Client: The target is a GIY-YIG domain-containing protein: MNYTYILRCRDGSLYTGWTNNLEKRLACHNEGKGAKYTRARRPVELAYYETFQTKEEAMRREWEIKRMTRAGKILLIEKQWKSGKK

The starting nanobody, numbered sequentially along its chain, is: EVQLVESGGGVVQPGRSLRLSCAASGFTLSYVSMHWVRQAPGKGLEWIGNIRASGSTNYNPSLKSLVTISRDDSTNTLYLQMNSLRAEDTAIYYCARSHLSYPPYYPLNFLDSWGKGTLVTVSS

Here is the predicted structure of the unmutated complex.
Amino acid sequence: MNYTYILRCRDGSLYTGWTNNLEKRLACHNEGKGAKYTRARRPVELAYYETFQTKEEAMRREWEIKRMTRAGKILLIEKQWKSGKK
Amino acid sequence: EVQLVESGGGVVQPGRSLRLSCAASGFTLSYVSMHWVRQAPGKGLEWIGNIRASGSTNYNPSLKSLVTISRDDSTNTLYLQMNSLRAEDTAIYYCARSHLSYPPYYPLNFLDSWGKGTLVTVSS
């Protein structure tokens, strides 16, 4: 499985990435081994993810989400949580 | 391998306090959202609350004044403190994990790993 994800950082900023192992990648970020951006803003929390069969799909979605405004990313996050609330 | 093991359950008298523990192995519990959920006899699952990776806690409003969730990162252990126990608090208590820590409330279907539970019986 491949994942596109959004992290919420300590300062409230949003970071978008992709991975084939979501649990390992989240640990990597919180250990300071993930990205320069998240290292300085730990702890980070997983706020959103989508699953894909191929890494190419996950990478494309990462690119699409990175181009969104903060408000657009917040809407994705909220929609995912609303759909699970039933 | 991911494991969650609850302990501290048992028979307690009404009005007393009890602290439950959940030992986590196979992951770092402070990187994820950790939850307590209970099931009283003949009832459905009731979400109690969570603690997020940030350390922020959220509680079921009906239980907010009665419970406190905390964790000890050095022992990778989650805690549930319950006060002023009543017969209606008799239930199996589960700890559970979610990778999704945001927003502050959680639907139960995002809980991906569960312990076996520990029974709390509040009786004279």
């Amino acid at each position: 499985m491949n994942y596109t994800y959004i992290l919420r950082c300590r300062d409230g900023s949003l970071y978008t990435g992709w991975t084939n192992n979501l649990e390992k990648r989240l640990a990597c970020h919180n250990e300071g081994k993930g990205a320069k951006y998240t290292r300085a803003r730990r702890p980070v929390e997983l706020a959103y993810y989508e699953t894909f069969q191929t890494k190419e799909e996950a990478m494309r979605r990462e690119w699409e989400i990175k181009r969104m405004t903060r408000a657009g990313k917040i809407l994705l996050i909220e929609k995912q949580w609303k759909s699970g609330k039933k | 391998e991911v494991q969650l093991v609850e302990s501290g359950g048992g028979v307690v008298q009404p009005g007393r306090s009890l602290r439950l523990s959940c030992a986590a192995s196979g992951f770092t519990l402070s990187y994820v959202s950790m939850h307590w959920v209970r099931q009283a006899p003949g009832k459905g699952l009731e979400w109690i609350g969570n603690i997020r990776a940030s350390g922020s806690t959220n509680y079921n409003p009906s239980l907010k004044s009665l419970v406190t969730i905390s964790r000890d990162d050095s022992t990778n252990t989650l805690y549930l403190q319950m006060n002023s126990l009543r017969a209606e608090d008799t239930a199996i208590y589960y700890c559970a994990r979610s990778h999704l820590s945001y927003p502050p409330y959680y639907p139960l279907n995002f809980l991906d790993s569960w312990g076996k539970g520990t029974l709390v019986t509040v009786s004279s």

Consultant: All the structures and outcomes here are computational predictions, not measurements.

Client: The binder's His99, in CDR3, rests against target Glu23. Which way does histidine 99 to asparagine shift affinity?

Consultant: Downward; predicted affinity drops. No reliable bound pose emerges, so the new contacts are unknown. The smaller, polar asparagine may cover this part of the target less well.

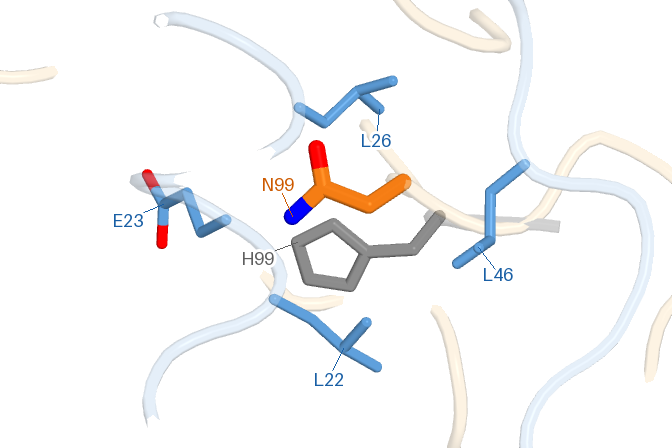
Histidine 99 to asparagine beside target Leu22, Glu23, Leu26 and Leu46, with the old side chain gray, the new one orange and target residues blue. Each close-up shows one of several predicted models, with close polar atoms joined by dashes; the description keeps to bonds found in a majority of the models.

Client: Tyr31 in CDR1 lies against target Ala27, Asn30 and Glu31. Is tyrosine 31 to histidine a help, a hindrance or neither?

Consultant: A large predicted hindrance, leaving the nanobody's placement uncertain. Histidine's smaller ring probably cannot span that stretch of helix as tyrosine does.

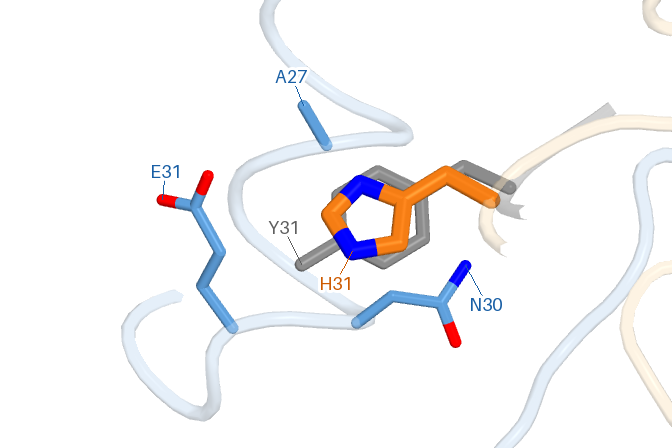
Tyrosine 31 to histidine, with target Ala27, Asn30 and Glu31.

Client: Ser101 in CDR3 touches target Glu45 and forms a backbone-to-backbone hydrogen bond with Leu46. Could serine 101 to methionine weaken the interaction?

Consultant: Yes, it is predicted to weaken it greatly, with no dependable pose. Where two backbones come this close, a long side chain may not fit.

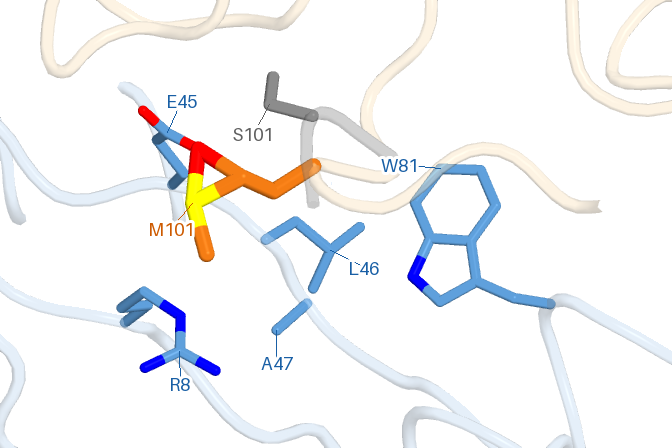
Serine 101 to methionine, with target Arg8, Glu45, Leu46 and Ala47.

Client: Do tyrosine 31 to tryptophan and tyrosine 106 to phenylalanine together improve binding? Tyr31 meets that same target helix, and Tyr106 in CDR3 meets target Trp81.

Consultant: No, modelled binding is far worse, and the pose is unresolved. Tryptophan could be too bulky, or either lost hydroxyl could matter; this candidate cannot separate them.

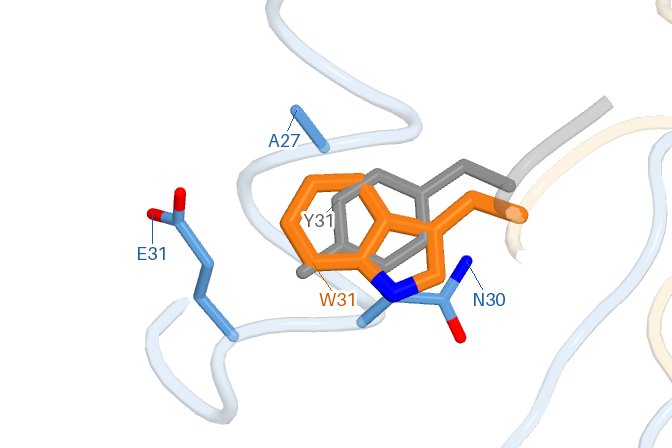
Tyrosine 31 to tryptophan, with target Ala27, Asn30 and Glu31.

Client: In CDR3, His99 contacts target Glu23 and Pro103 contacts target Trp81. Where does affinity go with histidine 99 to glycine plus proline 103 to leucine?

Consultant: Sharply downward in the prediction, with no trustworthy complex. Adding glycine and removing proline both free the backbone, which may loosen the loop.

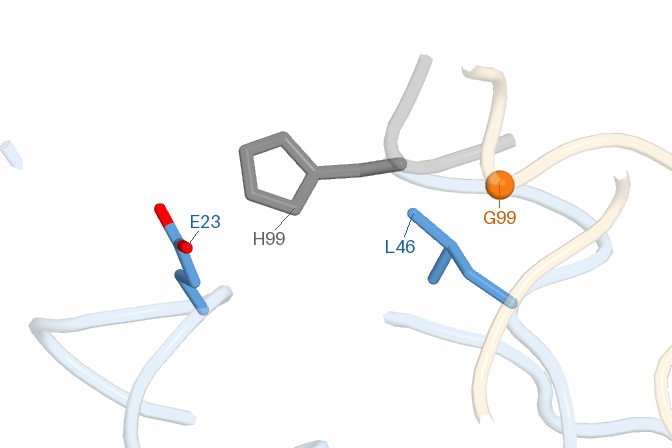
Histidine 99 to glycine, with target Glu23 and Leu46.

Client: Arg52 in CDR2 forms a salt bridge with target Glu45, while Tyr105 in CDR3 grazes target Trp81 and Lys85. What is your verdict on arginine 52 to phenylalanine with tyrosine 105 to phenylalanine?

Consultant: A major hindrance to computed binding, without a settled pose. Phenylalanine cannot pair with glutamate's charge, a plausible cause, though both substitutions may contribute.

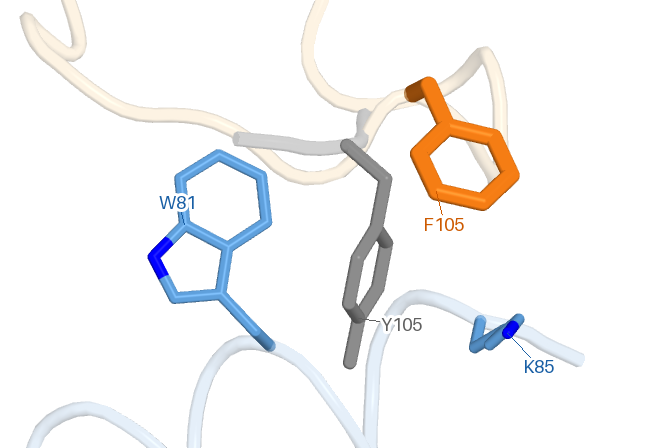
Tyrosine 105 to phenylalanine, overlaid on the earlier pose, with target Trp81 and Lys85.

Client: Pro107 in CDR3 sits against target Trp81, Gly84 and Lys85. Could proline 107 to tyrosine weaken binding?

Consultant: Unlikely; it is predicted to strengthen it, and this candidate becomes the working design. Tyrosine keeps those partners, and the binder's Pro103 gains contact with target Ile77. The broad ring, or release from proline's backbone constraint, may let the loop settle better against the end of this helix.

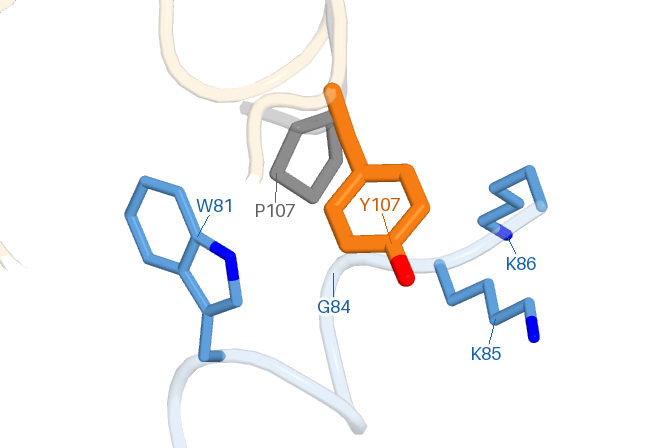
Proline 107 to tyrosine, with target Trp81, Gly84, Lys85 and Lys86.

Client: Does valine 32 to aspartate with histidine 99 to asparagine bind better? Val32 in CDR1 only brushes target Leu26, and the binder's His99 still meets target Glu23.

Consultant: No, predicted binding is far below the working design's, with no clear pose. Asparagine was already unfavorable alone, and aspartate probably adds an unwelcome negative charge near target Leu26 and Glu23.

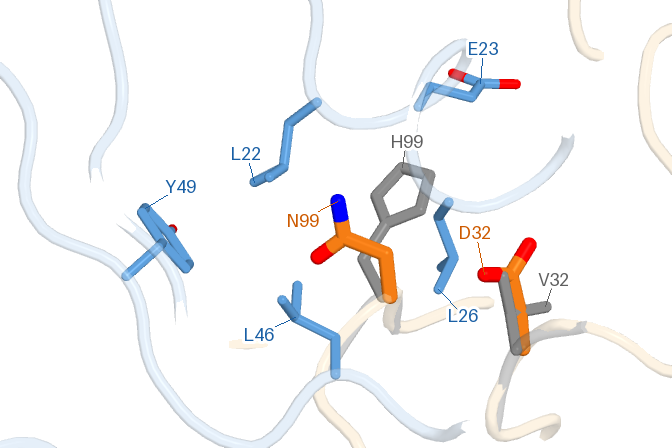
Valine 32 to aspartate and histidine 99 to asparagine, overlaid on the earlier pose, with target Leu22, Glu23 and Leu26.

Client: The binder's Arg52 pairs with target Glu45 but also lies near the positive target Arg8. Which way does arginine 52 to asparagine move affinity?

Consultant: Steeply downward, as modelled, and the pose becomes uncertain. Short, neutral asparagine cannot replace the salt bridge, which apparently outweighs any repulsion between the arginines.

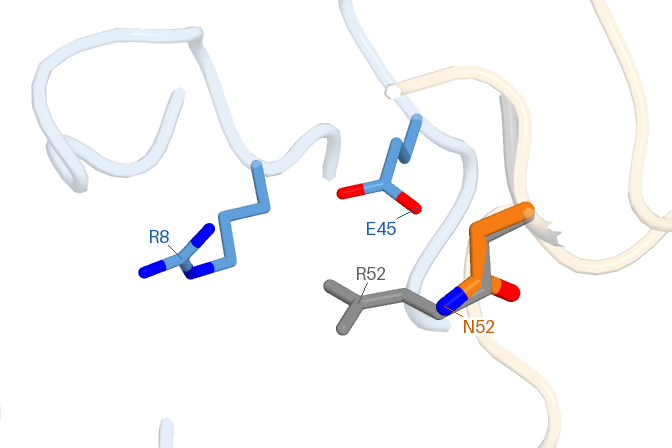
Arginine 52 to asparagine, overlaid on the earlier pose, with target Arg8 and Glu45.

Client: Tyr102 in CDR3 contacts target Arg8, Glu45 and Ala47, and its backbone hydrogen-bonds to that of Leu46. Does tyrosine 102 to glycine help or hinder?

Consultant: It hinders predicted binding. Glycine merely skims target Trp81. The binder's Ser101 gains a backbone hydrogen bond to target Arg8, but Pro103 and Tyr105 lose target Ile77 and Trp81 respectively, suggesting that the loop shifts.

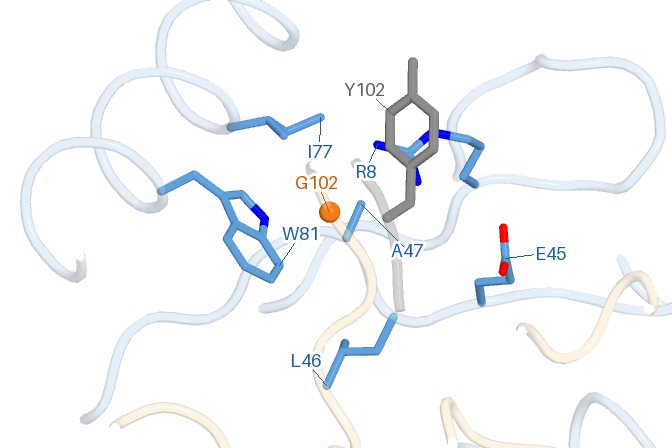
Tyrosine 102 to glycine, with target Arg8, Glu45, Leu46, Ala47 and Trp81.

Client: Could arginine 52 to glutamine with tyrosine 102 to phenylalanine weaken the interaction? Both original residues meet the target strand around Glu45.

Consultant: Yes, a large loss is expected, and no reliable pose emerges. Phenylalanine preserves the ring, so I suspect the missing positive charge, though this pair does not isolate it.

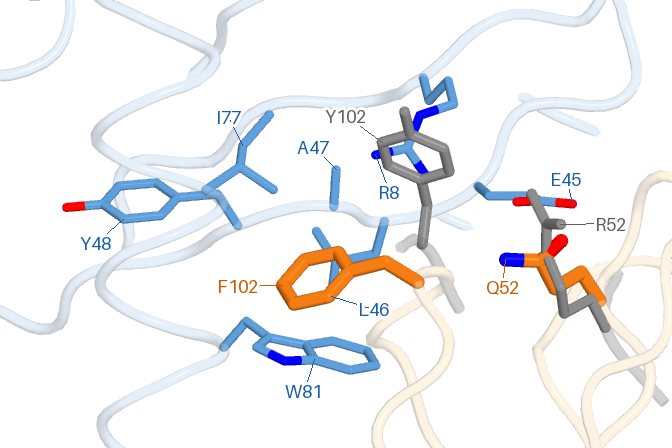
Arginine 52 to glutamine and tyrosine 102 to phenylalanine, with target Arg8, Glu45, Leu46 and Ala47.

Client: Is binding better with arginine 52 to glycine and tyrosine 107 to leucine? They replace the bridge to target Glu45 and the ring against target Trp81, Gly84 and Lys85.

Consultant: No, computed binding is much worse, and the placement is doubtful. Losing the salt bridge could be enough, so leucine's own effect remains unclear.

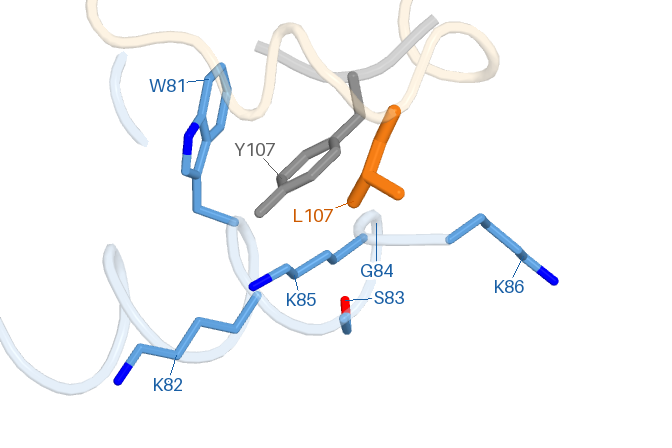
Tyrosine 107 to leucine, overlaid on the earlier pose, with target Trp81, Gly84 and Lys85.

Client: The binder's Val32 hardly reaches target Leu26, and its His99 leans on target Glu23. Which direction do you predict for valine 32 to phenylalanine with histidine 99 to leucine?

Consultant: Upward; predicted affinity rises, and both join the working design. Phe32 presses against target Glu23 and Leu26, while Leu99 keeps target Glu23 and adds Leu22 and Leu46. Together they appear to cover a leucine-rich patch between helix and strand, shielding it from water, though neither can take sole credit.

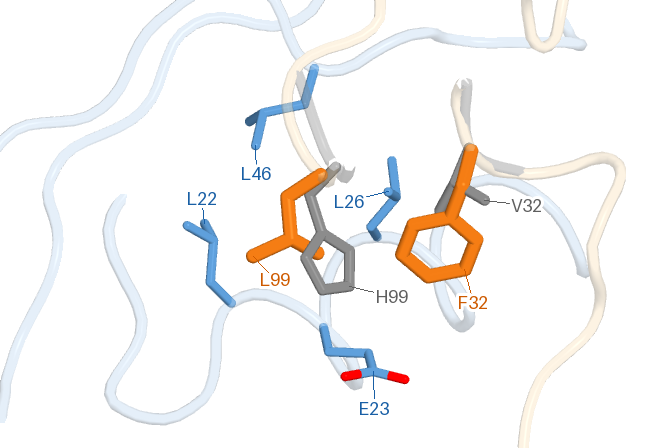
Valine 32 to phenylalanine and histidine 99 to leucine, with target Leu22, Glu23, Leu26 and Leu46.

Client: Ser54 in CDR2 grazes target Glu45, and the binder's Tyr105 now rests on target Trp81. How do you judge serine 54 to methionine with tyrosine 105 to aspartate?

Consultant: A predicted hindrance. Methionine reaches target Cys9, Arg10 and Glu45, but aspartate finds no stable partner. The binder also loses Tyr102's backbone bond to target Leu46 and Pro103's contact with target Ile77. The losses along CDR3 may outweigh the added packing.

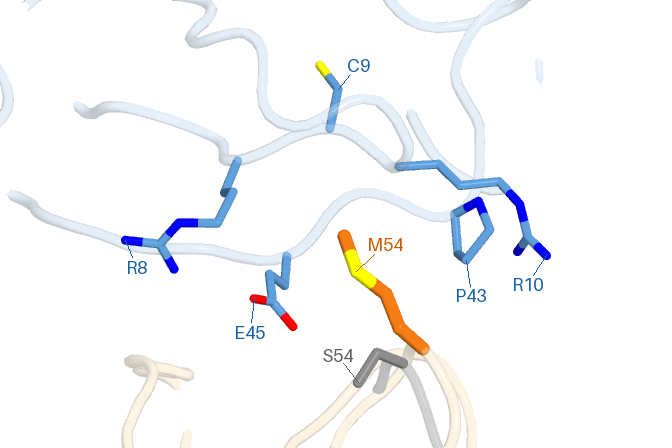
Serine 54 to methionine, with target Cys9, Arg10 and Glu45.

Client: The binder's Ser101 hydrogen-bonds to target Glu45, its Tyr102 contacts target Arg8, Glu45 and Ala47, and both bond to target Leu46's backbone. Could serine 101 to alanine with tyrosine 102 to glycine weaken binding?

Consultant: Unlikely; predicted binding stays similar, and the working design is unchanged. Alanine keeps the backbone bond and still touches target Glu45, while glycine only brushes target Trp81. The binder's Leu99, Pro103 and Tyr107 also lose some packing. The contacts do not explain why glycine is tolerated this time.

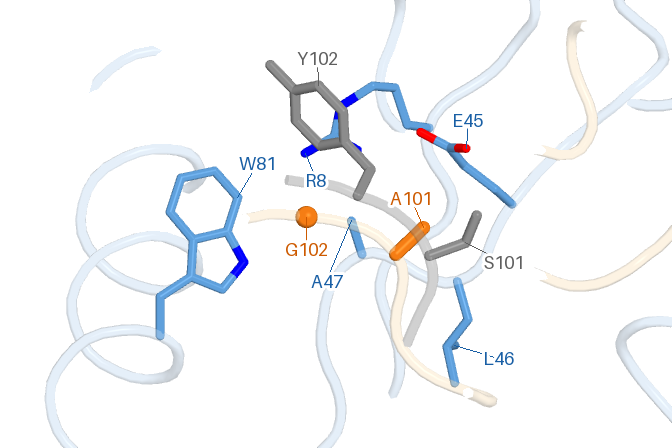
Serine 101 to alanine and tyrosine 102 to glycine, with target Arg8, Glu45, Leu46 and Trp81.

Client: Leu100 in CDR3 lies along target Leu46, Ala47, Tyr48 and Tyr49, and the binder's Tyr105 on target Trp81. Does leucine 100 to valine with tyrosine 105 to methionine improve binding?

Consultant: No, modelled binding is worse. Valine reaches only target Leu46 and Tyr49, and methionine makes no lasting contact. The binder's Tyr102 trades target Arg8 and Leu46 for Gln80 and Trp81, and its Pro103 leaves target Ile77. Thinner packing at both substituted positions is a likely cause.

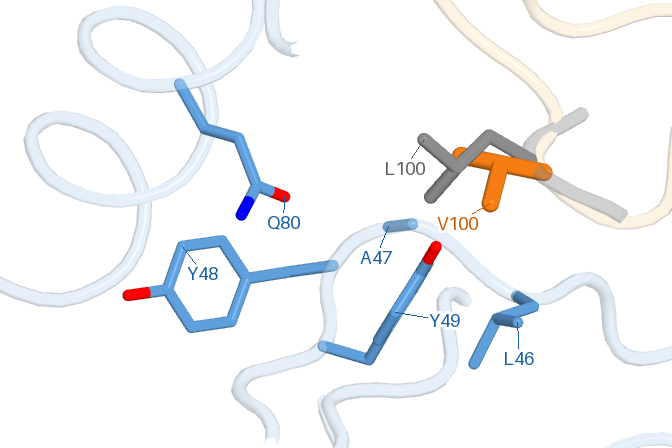
Leucine 100 to valine, with target Leu46, Ala47, Tyr48 and Tyr49.

Client: In CDR3, Arg97 forms a salt bridge with target Glu23, and Asn109 touches target Gly84. Which way does affinity move with arginine 97 to tyrosine and asparagine 109 to glutamine?

Consultant: Downward, by prediction. Tyrosine hydrogen-bonds to target Glu23, and glutamine just skims target Ser83 and Gly84. The binder's Ser54 takes over hydrogen bonding to target Glu45 from Ser101, while its Phe110 loses target Trp81. A neutral hydrogen bond may be a poor replacement for the charge pair.

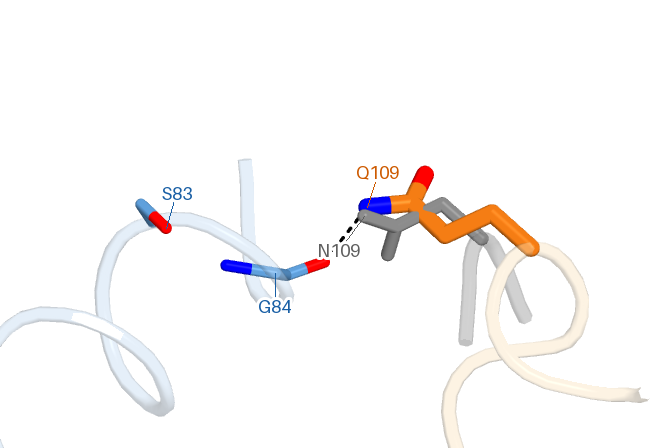
Asparagine 109 to glutamine, with target Ser83 and Gly84.

Client: Ala53 in CDR2 touches target Glu45, and the binder's Leu100 spans target Leu46 through Tyr49. Are alanine 53 to tyrosine and leucine 100 to tyrosine a help or a hindrance?

Consultant: A severe hindrance to predicted binding, with no convincing pose. Either large ring might crowd the target strand.

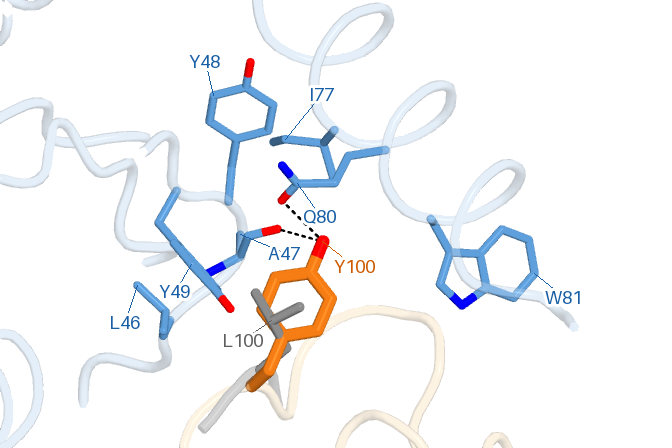
Leucine 100 to tyrosine, with target Leu46, Ala47, Tyr48 and Tyr49.

Client: In CDR3, Leu99 contacts target Leu22, Glu23 and Leu46, while Pro104 scarcely meets target Trp81. Could leucine 99 to isoleucine with proline 104 to threonine weaken the interaction?

Consultant: Unlikely; the pair is expected to strengthen it, and both are kept. Isoleucine retains leucine's partners and adds target Leu26. Threonine settles against target Trp81 and makes a backbone hydrogen bond to it. The binder's Ser101 gains a backbone bond to target Arg8, its Tyr102 leaves target Arg8 and Leu46 for Trp81, and its Pro103 loses target Ile77. Isoleucine's branching may suit the leucine patch, and removing proline may let the loop close around the tryptophan, but their shares are unknown.

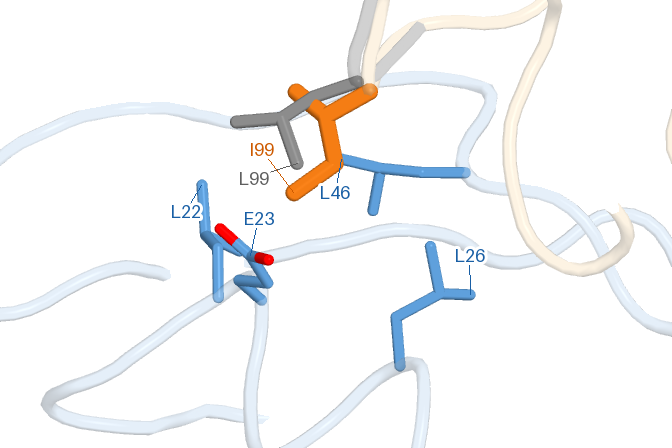
Leucine 99 to isoleucine, with target Leu22, Glu23, Leu26 and Leu46.

Client: Which candidate ranks best overall?

Consultant: That last one, with predicted binding far better than the start's and a confidently modelled interface. It carries valine 32 to phenylalanine, histidine 99 to isoleucine, proline 104 to threonine and proline 107 to tyrosine.

Its sequence is: EVQLVESGGGVVQPGRSLRLSCAASGFTLSYFSMHWVRQAPGKGLEWIGNIRASGSTNYNPSLKSLVTISRDDSTNTLYLQMNSLRAEDTAIYYCARSILSYPTYYYLNFLDSWGKGTLVTVSS

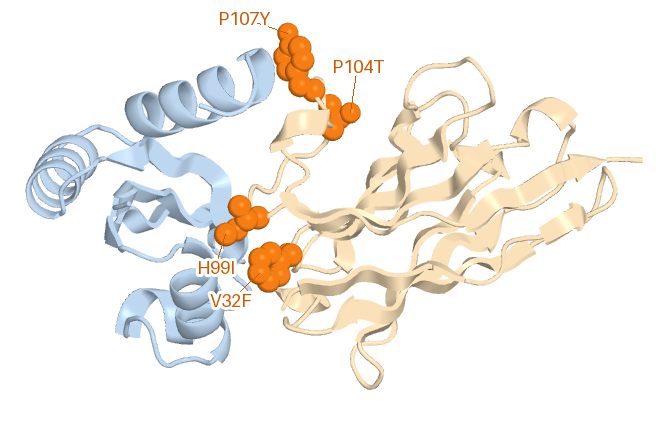
The whole final complex, with the target pale blue, the binder pale orange and side chains that differ from the start as orange spheres.

Client: So what does this target want from a binder?

Consultant: The predictions favor hydrophobic cover over target Leu22, Leu26 and Leu46, supplied by the binder's Phe32 and Ile99, with Tyr31 further along the helix. They also favor two salt bridges: binder Arg52 to target Glu45 and, on less direct evidence, binder Arg97 to target Glu23.

Along the target strand from Glu45 to Tyr49, they prefer leucine at binder position 100 and a small residue at 101 that preserves the backbone hydrogen bond. Around target Trp81 through Gly84, they favor an aromatic-rich CDR3 with tyrosine at 107 and, as part of a pair, threonine at 104. The value of the binder's Tyr102 seems to depend on its neighbors.

On the binder, they argue against removing Arg52, replacing Tyr31, or placing asparagine at 99 or methionine at 101. Aspartate at 32, tyrosine at 53 or 100, and replacements for Tyr105 also look unfavorable, although those appear only alongside other substitutions.